Researcher: The target is the RNA 2',3'-cyclic phosphodiesterase of Novispirillum itersonii. The site spans several strands, their neighbouring loops and part of a helix, and the binder is a 70-residue minibinder.

Target sequence: MLRLFLGIALPGLLRDRIATVLNGIPEARWIHPADAHITLRFIGEVPEDSAEELDGQLRVTRFPGGPLTLRGFDTFSTKRGVRALFIPVLPTPALLALHDKCETVCQQIGLPASRERYHPHVTLARFSPPATGRVEQVAAANTDWPGGTFTPSHLTLFRSHLGRSGPLYEELAAYPLSPESGQTG

Starting binder: DLEDFFGDSLEDKIEYFELRLAQFIKNTKKYFAAIEAKKNGTATDEFVKIRKLFMEEALLFAKDALKRIQ

Predicted complex (target, then binder):
């Protein structure tokens, strides 16, 4: 069984900028900067045969590209406290179309449809147990964190491993994204 | 996955809806703050548009969560 997802690796400059903010909250389980990514479609645990079929279909599929914009910090909280800190990614029509294409390919190989509306983001930290409102204040102070804009050249098939300090991500394969159509419009 | 923190009971679905509603309210406040910042010359039209998109996204998630309660 392989635990998989489709995503976009962040460029080195953006990873470096993210690395500078992964501190200052003692209770945070920070991601490693090298593991920072945007998930396009979570897959979960699949047999190796299904992973090979998925890879085959991804290799023959054309995926739309386009610029991605990261802006600010936000939190995901329950009544018990903050569970995650993340950078929102602007949900442009192009990004949503890329996600929808990934969804289509996954369903074509027999994976169940995603249950949830796609929420593009970059996770920075998780909190177990849930954290206090101080994390909310940190997020509010960084609501305008510039993040940046970049245009990825590939999407990536990632394998998730459970490590002692949280998940470890391995890049299994990369698939080219088409340049944004309409250079003149 | 953010929804991994919630189960499938009615109480869990209501809590998830409450979370999504709070996210919408928070993003609505950020959008109106961006409008005010633009009036004061400290934000651009593009920033206001970005905040509007985040608010609209949060509303869609709240609607989805409500539908799951039936």
């Amino acid at each position: 069984m392989l635990r998989l997802f489709l995503g976009i690796a962040l460029p080195g400059l953006l990873r470096d900028r993210i690395a500078t903010v992964l501190n200052g909250i003692p209770e945070a389980r920070w991601i490693h900067p090298a593991d920072a990514h945007i998930t396009l479609r979570f897959i979960g645990e699949v047999p190796e045969d299904s992973a090979e079929e998925l890879d085959g279909q991804l290799r023959v599929t054309r995926f739309p590209g386009g610029p991605l914009t990261l802006r600010g910090f936000d939190t995901f909280s329950t009544k018990r406290g903050v569970r995650a800190l993340f950078i929102p990614v602007l949900p442009t029509p192009a990004l949503l179309a890329l996600h929808d294409k990934c969804e289509t390919v996954c369903q074509q190989i027999g994976l169940p449809a995603s249950r949830e509306r796609y929420h593009p983001h970059v996770t920075l930290a998780r909190f177990s147990p849930p954290a206090t409102g101080r994390v909310e204040q940190v997020a509010a102070a960084n609501t305008d964190w510039p993040g940046g804009t970049f245009t990825p050249s590939h999407l990536t098939l990632f394998r998730s491993h459970l490590g002692r300090s949280g998940p470890l991500y391995e890049e299994l394969a990369a698939y080219p994204l088409s340049p944004e159509s309409g250079q003149t419009g | 996955d953010l929804e991994d923190f919630f189960g499938d009971s009615l109480e869990d679905k209501i809590e998830y809806f409450e979370l999504r509603l709070a996210q919408f309210i928070k993003n609505t406040k950020k959008y109106f703050a961006a409008i005010e910042a633009k009036k004061n010359g400290t934000a651009t039209d593009e920033f206001v548009k970005i905040r509007k998109l985040f608010m609209e996204e949060a509303l869609l998630f709240a609607k989805d969560a409500l539908k799951r309660i039936q």

Modeller: Every structure and binding effect discussed here is computed, not measured. Each candidate is compared with the parent sequence, meaning the best binder so far.

Researcher: The binder's Leu53, in helix 2, rests against target Leu90. After Leu53 to Ile, is predicted binding up, down or flat?

Modeller: Up, by a large margin. Ile53 touches target Pro91 as well as Leu90, and binder Gln23 gains a hydrogen bond to target Asp74. Branching nearer the backbone probably fits this nonpolar patch better. The edit joins the parent sequence.

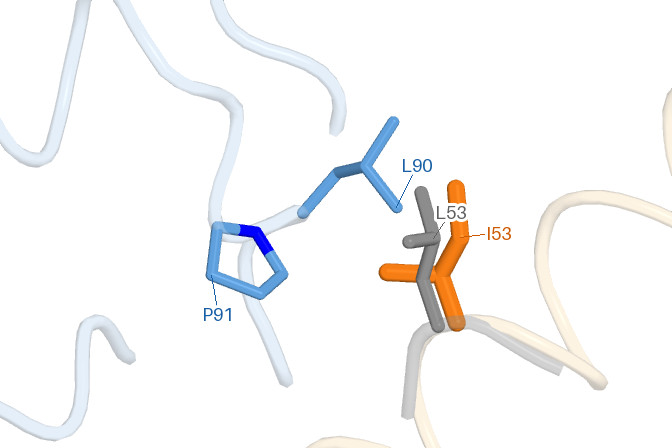
Leu53 to Ile beside Leu90 and Pro91, with the old side chain gray, the new one orange and target residues blue. Throughout, dashed lines are the polar contacts of just the one model drawn; the text counts only contacts that most of the models share.

Researcher: Lys30, in helix 1, pairs with target Asp74, hydrogen-bonds to the Phe73 backbone and touches Thr143. Phe47, in helix 2, lies against target Arg71 and Asp144. Would Lys30 to Ser with Phe47 to Asn bind better or worse?

Modeller: Neither; the prediction is about the same, so the parent sequence stays. Ser30 has no lasting contact and Asn47 only grazes target Arg71. New salt bridges, from binder Glu46 to target Arg71 and binder Arg51 to target Asp144, may compensate.

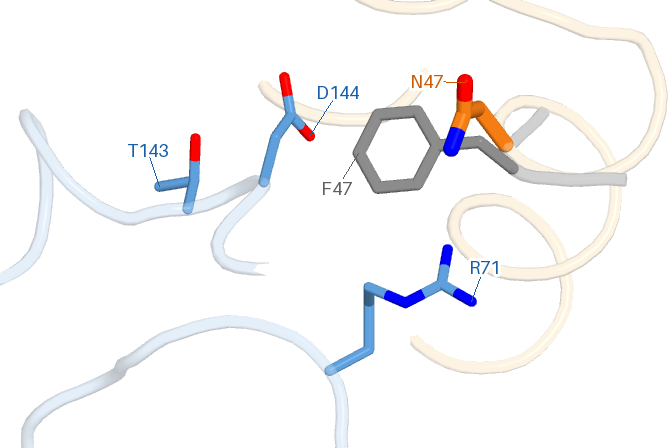
Phe47 to Asn, with target Arg71, Thr143 and Asp144.

Researcher: Gln23, in helix 1, hydrogen-bonds to target Asp74 and the Thr75 backbone. What does Gln23 to Glu do to binding?

Modeller: Predicted binding weakens. Those bonds disappear, as does one from binder Lys26 to target Thr75. Glutamate cannot donate hydrogen bonds as the amide does, and its charge probably repels Asp74.

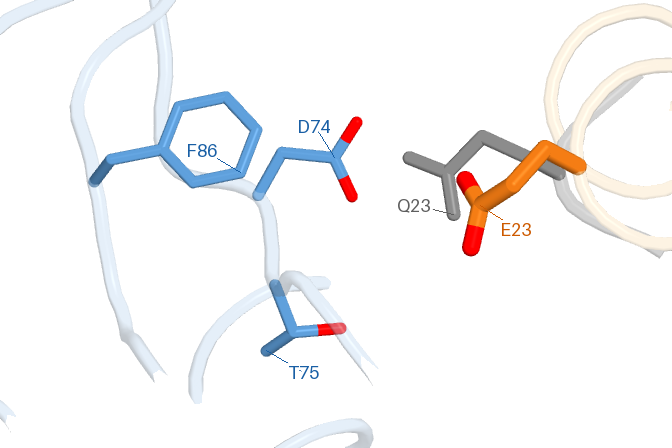
Gln23 to Glu, with target Asp74, Thr75 and Phe86.

Researcher: Another candidate combines Lys30 to Leu, at the lysine paired with target Asp74, and Glu57 to Phe, where helix 2 meets target Pro91. Up, down or flat?

Modeller: Far down, in the prediction. Leu30 keeps only its contact with target Thr143, while Phe57 reaches target Pro91, Leu96, His119 and Pro120. Binder Gln23 and Lys26 lose hydrogen bonds to target Asp74 and Thr75. The polar losses may outweigh the added packing, but neither edit can be singled out.

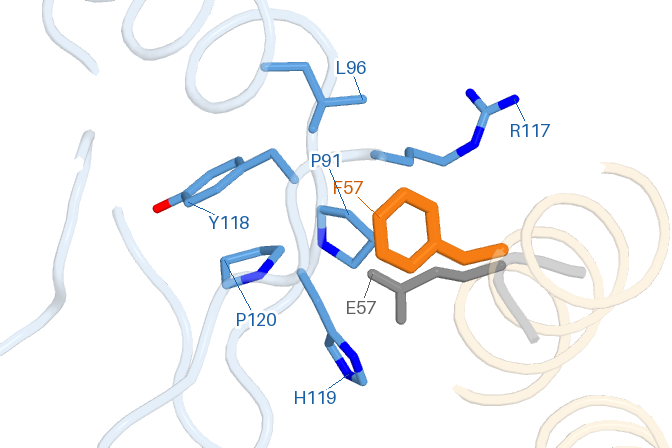
Glu57 to Phe, with target Pro91, Leu96, His119 and Pro120.

Researcher: Phe5, in the binder's opening loop, leans on target Phe76 and Thr78. Would Phe5 to Val bind better or worse than the parent sequence?

Modeller: About the same, as modelled, and the edit is not kept. Val5 merely brushes target Arg83, which suggests that the ring's contacts contribute little.

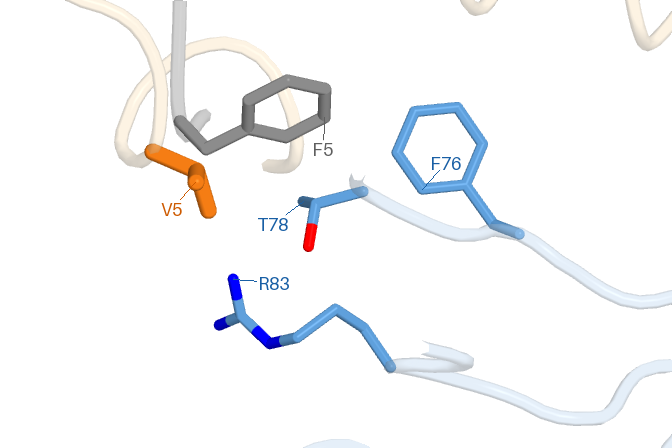
Phe5 to Val, with target Phe76, Thr78 and Arg83.

Researcher: Leu60, in helix 2, sits against target Arg117. What follows from Leu60 to Trp?

Modeller: Computed binding becomes much weaker. The binder cannot be placed reliably, so there are no new contacts to interpret. The indole may be too bulky to lie alongside that arginine.

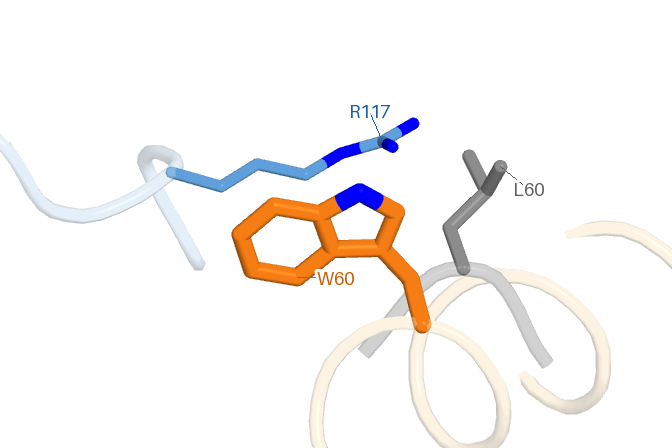
Leu60 to Trp, with target Arg117.

Researcher: Leu19, in helix 1, touches target Thr78, and Phe61, in helix 2, touches target Arg117 and His119. Which way does binding go after Leu19 to Gln with Phe61 to Tyr?

Modeller: Sharply down, by prediction. Gln19 shifts to target Ser77. Tyr61 keeps the ring's partners and adds target Tyr118, including a hydrogen bond to its backbone. These contacts do not explain the loss.

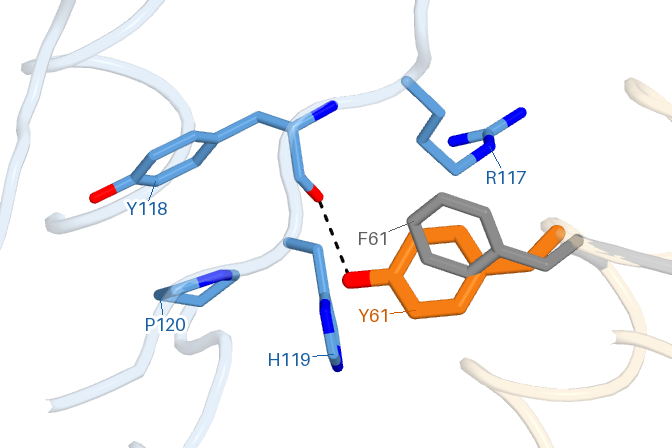
Phe61 to Tyr, with target Arg117, Tyr118, His119 and Pro120.

Researcher: Phe54, in helix 2, nestles against target Pro88, Val89, Leu90 and Pro91. Would Phe54 to Gln bind better or worse?

Modeller: Far worse, the prediction says, with no dependable binding arrangement. A polar amide is probably a poor substitute for a broad ring on this hydrophobic stretch.

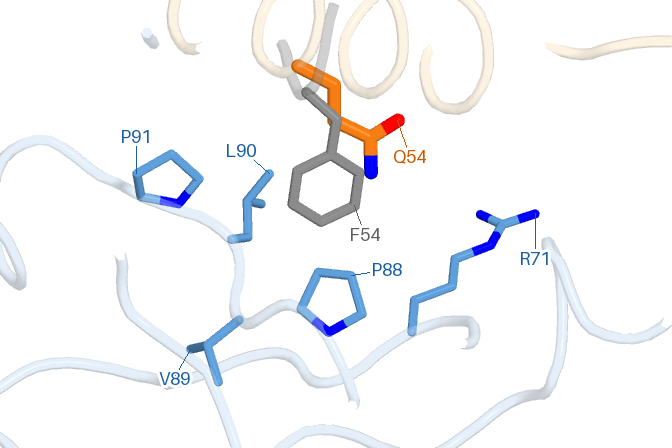
Phe54 to Gln, with target Arg71 and Pro88 through Pro91.

Researcher: Back at the ring beside target Arg117 and His119, what consequence does Phe61 to Trp have?

Modeller: Binding is expected to weaken. Trp61 keeps those partners, touches target Tyr118 and hydrogen-bonds to its backbone. However, binder Asp64 loses its salt bridge to target Arg117, and binder Gln23 its bond to target Asp74. A larger ring may nudge the binder out of position, which could also apply to tyrosine.

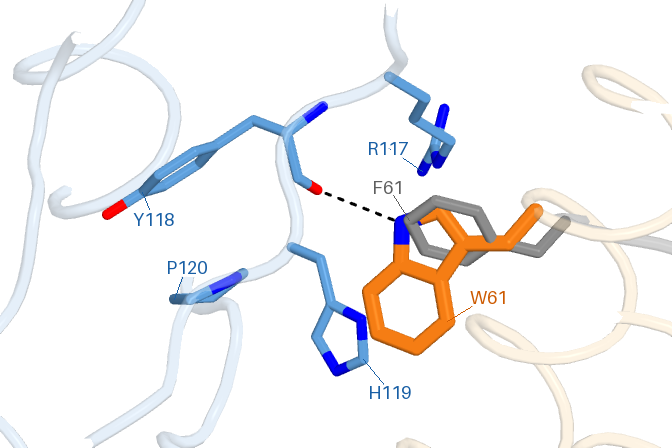
Phe61 to Trp, with target Arg117, Tyr118, His119 and Pro120.

Researcher: Binder Phe54 covers target Pro88 through Pro91, and binder Glu57 also meets Pro91. After Phe54 to Pro with Glu57 to Ser, is binding up, down or flat?

Modeller: Predicted binding is far down, and the binder's placement is uncertain. Proline removes the aromatic ring and may distort helix 2, though the serine's share cannot be separated.

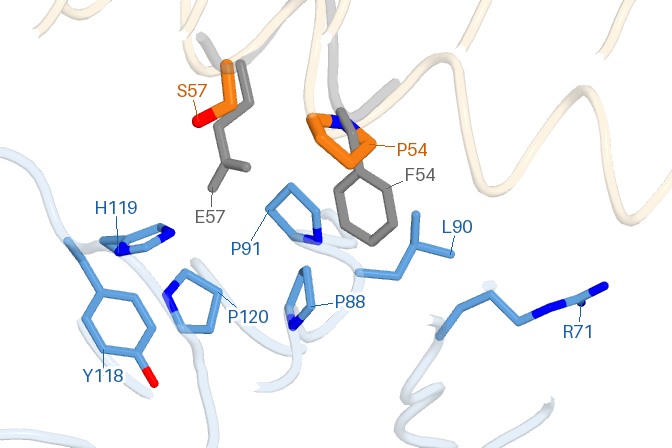
Phe54 to Pro and Glu57 to Ser, laid onto the parent sequence's pose, with target Pro88, Leu90, Pro91 and His119.

Researcher: Would Lys30 to Trp with Phe54 to Met bind better or worse? These replace the salt bridge to target Asp74 and the ring on that same hydrophobic stretch.

Modeller: Much worse, as computed, with no trustworthy model of the complex. Flexible methionine may not replace a flat ring, and tryptophan may fit poorly among polar neighbours. Either or both could be responsible.

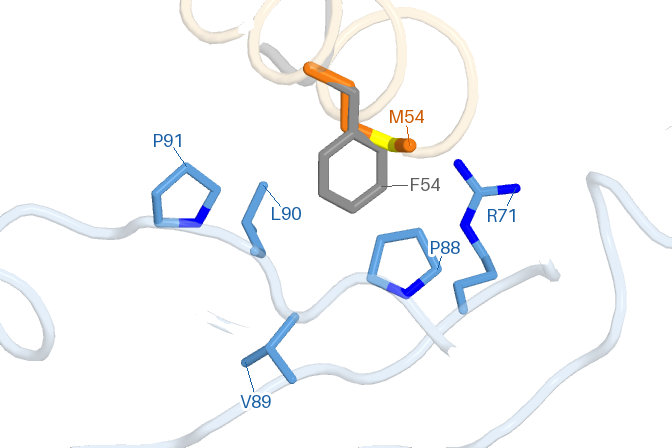
Phe54 to Met, with target Arg71 and Pro88 through Pro91.

Researcher: Glu15, in helix 1, makes only glancing contact with target Lys79. What is the effect of Glu15 to Lys?

Modeller: Predicted binding becomes far weaker, and no clear placement emerges. Reversing the charge may bring repulsion from Lys79, since charges interact without close packing.

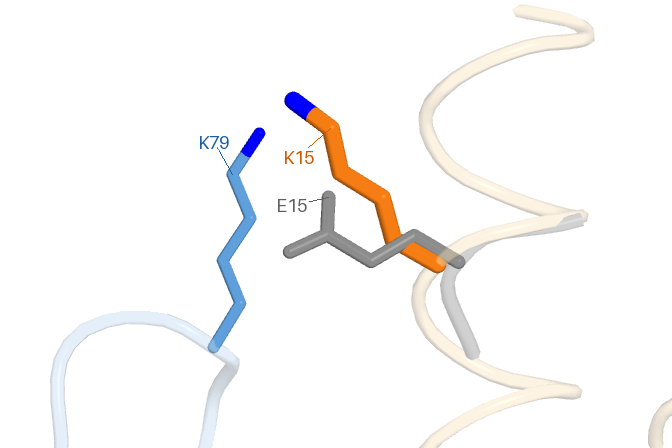
Glu15 to Lys, with target Lys79.

Researcher: Take Glu15 to Arg, near target Lys79, together with Gln23 to Glu, at the amide bonded to target Asp74 and Thr75. Up, down or flat?

Modeller: Steeply down, as modelled. Arg15 finds no stable partner, Glu23 sits near the like-charged Asp74, and binder Leu2 and Glu3 leave target Phe76 and Glu116. Gln23 to Glu alone costs less, so a positive charge at position 15 probably adds to the harm.

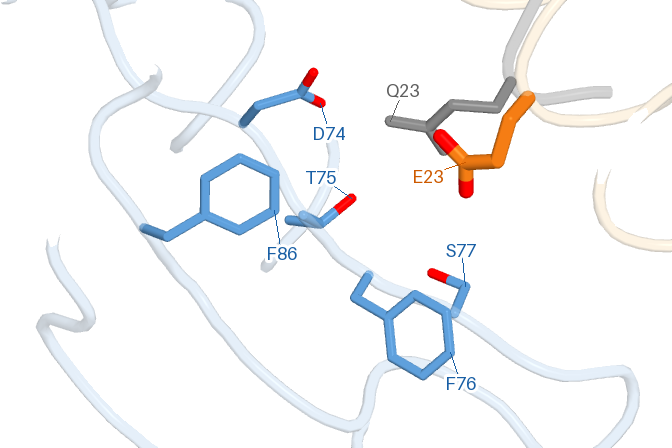
Gln23 to Glu, with target Asp74 through Ser77 and Phe86.

Researcher: Binder Phe5 contacts target Phe76 and Thr78, and binder Leu19 also meets Thr78. Would Phe5 to Met with Leu19 to Ile bind better or worse?

Modeller: Better, by prediction, and both edits enter the parent sequence. Met5 lies against target Arg83, while Ile19 touches target Phe76 and Thr78. Binder Arg20 replaces binder Arg68 as the salt-bridge partner of target Glu116. Helix 1 may sit more snugly, but neither edit alone can take the credit.

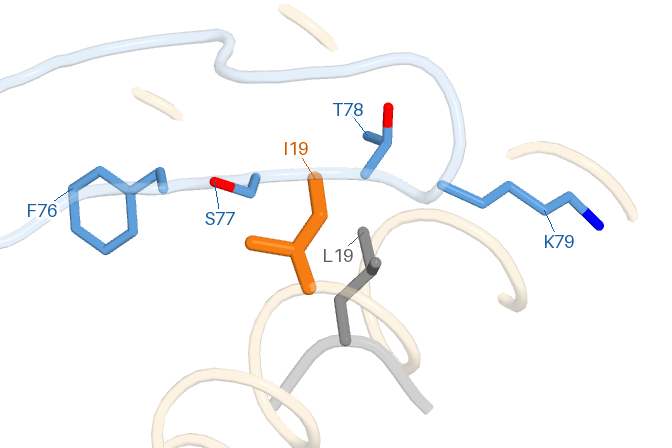
Leu19 to Ile, with target Phe76, Ser77, Thr78 and Lys79.

Researcher: Arg51, in helix 2, hydrogen-bonds to the backbone of target Thr143. What does Arg51 to Lys do?

Modeller: Computed binding weakens. Lys51 bonds to both the backbone and side chain of Thr143, but binder Arg20, Gln23 and Asn27 lose links to target Glu116, Thr75 and Asp74, respectively. The shorter side chain may shift the binder at the expense of helix 1.

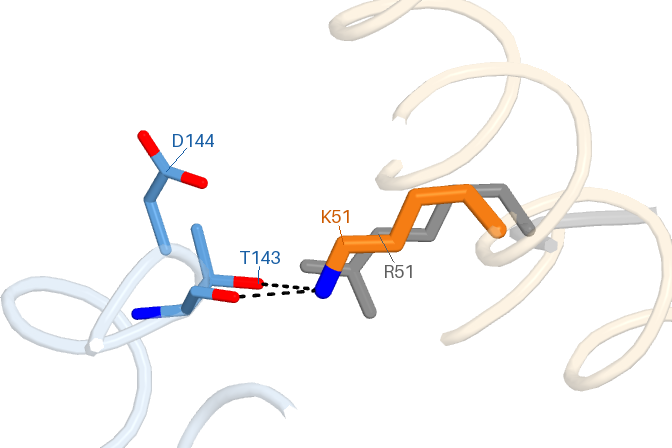
Arg51 to Lys, with target Thr143 and Asp144.

Researcher: In this parent sequence, Lys30 just forms a salt bridge with target Asp74. After Lys30 to Arg, is binding up, down or flat?

Modeller: Up, in the prediction, and the edit is carried forward. Arg30 pairs with target Asp74 and Glu136, bonds to the Phe73 backbone and touches Thr143. Binder Lys26 also reaches Glu136. The earlier serine candidate suggests that lysine's contacts are replaceable, so the gain may come from the broader guanidinium group drawing in Glu136.

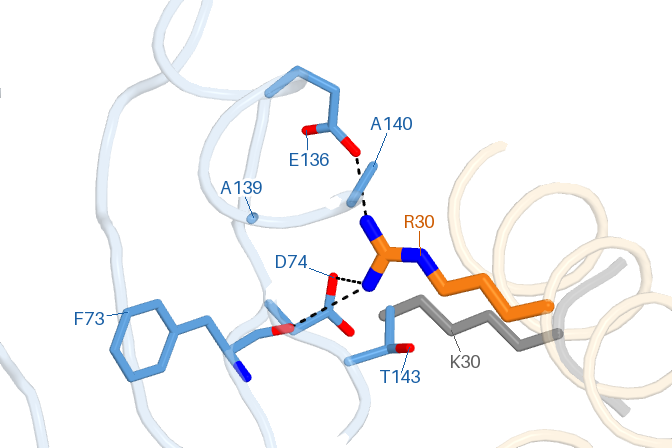
Lys30 to Arg, with target Phe73, Asp74, Glu136 and Thr143.

Researcher: Binder Phe54 still covers target Pro88 through Pro91, and Arg68, late in helix 2, bonds to the backbone of target Arg115. Would Phe54 to Val with Arg68 to Asn bind better or worse?

Modeller: It is predicted to bind far worse. Neither new residue holds a contact, and binder Arg20 and Arg30 lose salt bridges to target Glu116 and Glu136. Valine is probably too small to span the patch, although the asparagine may contribute too.

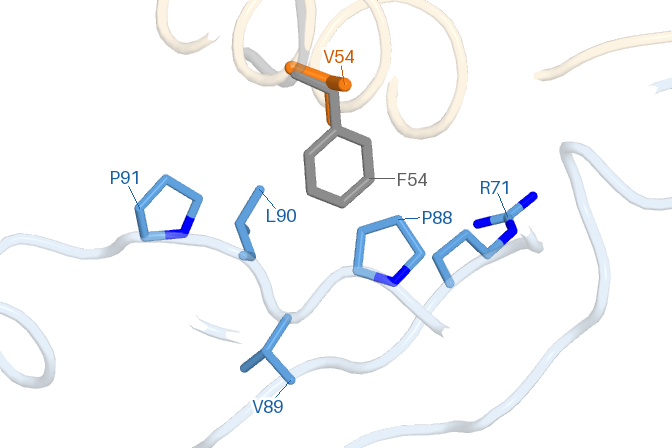
Phe54 to Val, with target Arg71 and Pro88 through Pro91.

Researcher: Binder Ile19 rests on target Phe76 and Thr78. What consequence does Ile19 to Gln have?

Modeller: Essentially none for predicted binding, so the parent sequence stays. Gln19 skims target Ser77, while new contacts from binder Phe6 and Glu15 to target Thr78 and Lys79 may compensate. This hints that Tyr61 is the costlier edit in the earlier Gln19 candidate, though the surrounding sequence differs.

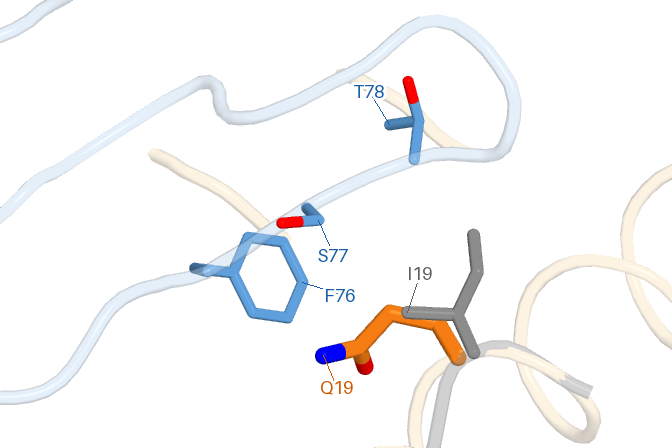
Ile19 to Gln, with target Phe76, Ser77 and Thr78.

Researcher: Which design comes out best overall?

Modeller: The one carrying Phe5 to Met, Leu19 to Ile, Lys30 to Arg and Leu53 to Ile. It is predicted to bind far better than the start, and its interface is modelled with confidence.

Final binder: DLEDMFGDSLEDKIEYFEIRLAQFIKNTKRYFAAIEAKKNGTATDEFVKIRKIFMEEALLFAKDALKRIQ

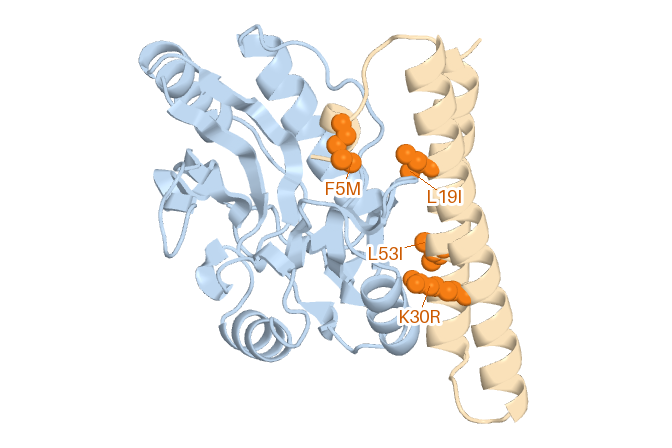
The final complex, with the target pale blue, the binder pale orange and side chains that differ from the start as orange spheres.

Researcher: So what does this target want from a binder?

Modeller: Along helix 2, the predictions favor closely fitted hydrophobic side chains: Ile53 and Phe54 on the target's Pro88 to Pro91 stretch, and Leu60 and Phe61 by target Arg117. Every candidate that replaces Phe54 or enlarges position 60 or 61 fares worse, even when it adds contacts. Position 51 prefers arginine to lysine.

Along helix 1, they favor hydrogen-bond donors and positive charges facing the target's Asp74 and Glu136 region, notably Gln23 and Arg30, with Lys26 and Asn27 alongside. They disfavor an acid at position 23 and a positive charge at position 15, near target Lys79. Binder positions 5 and 19 are more tolerant, with methionine and isoleucine favored as a pair.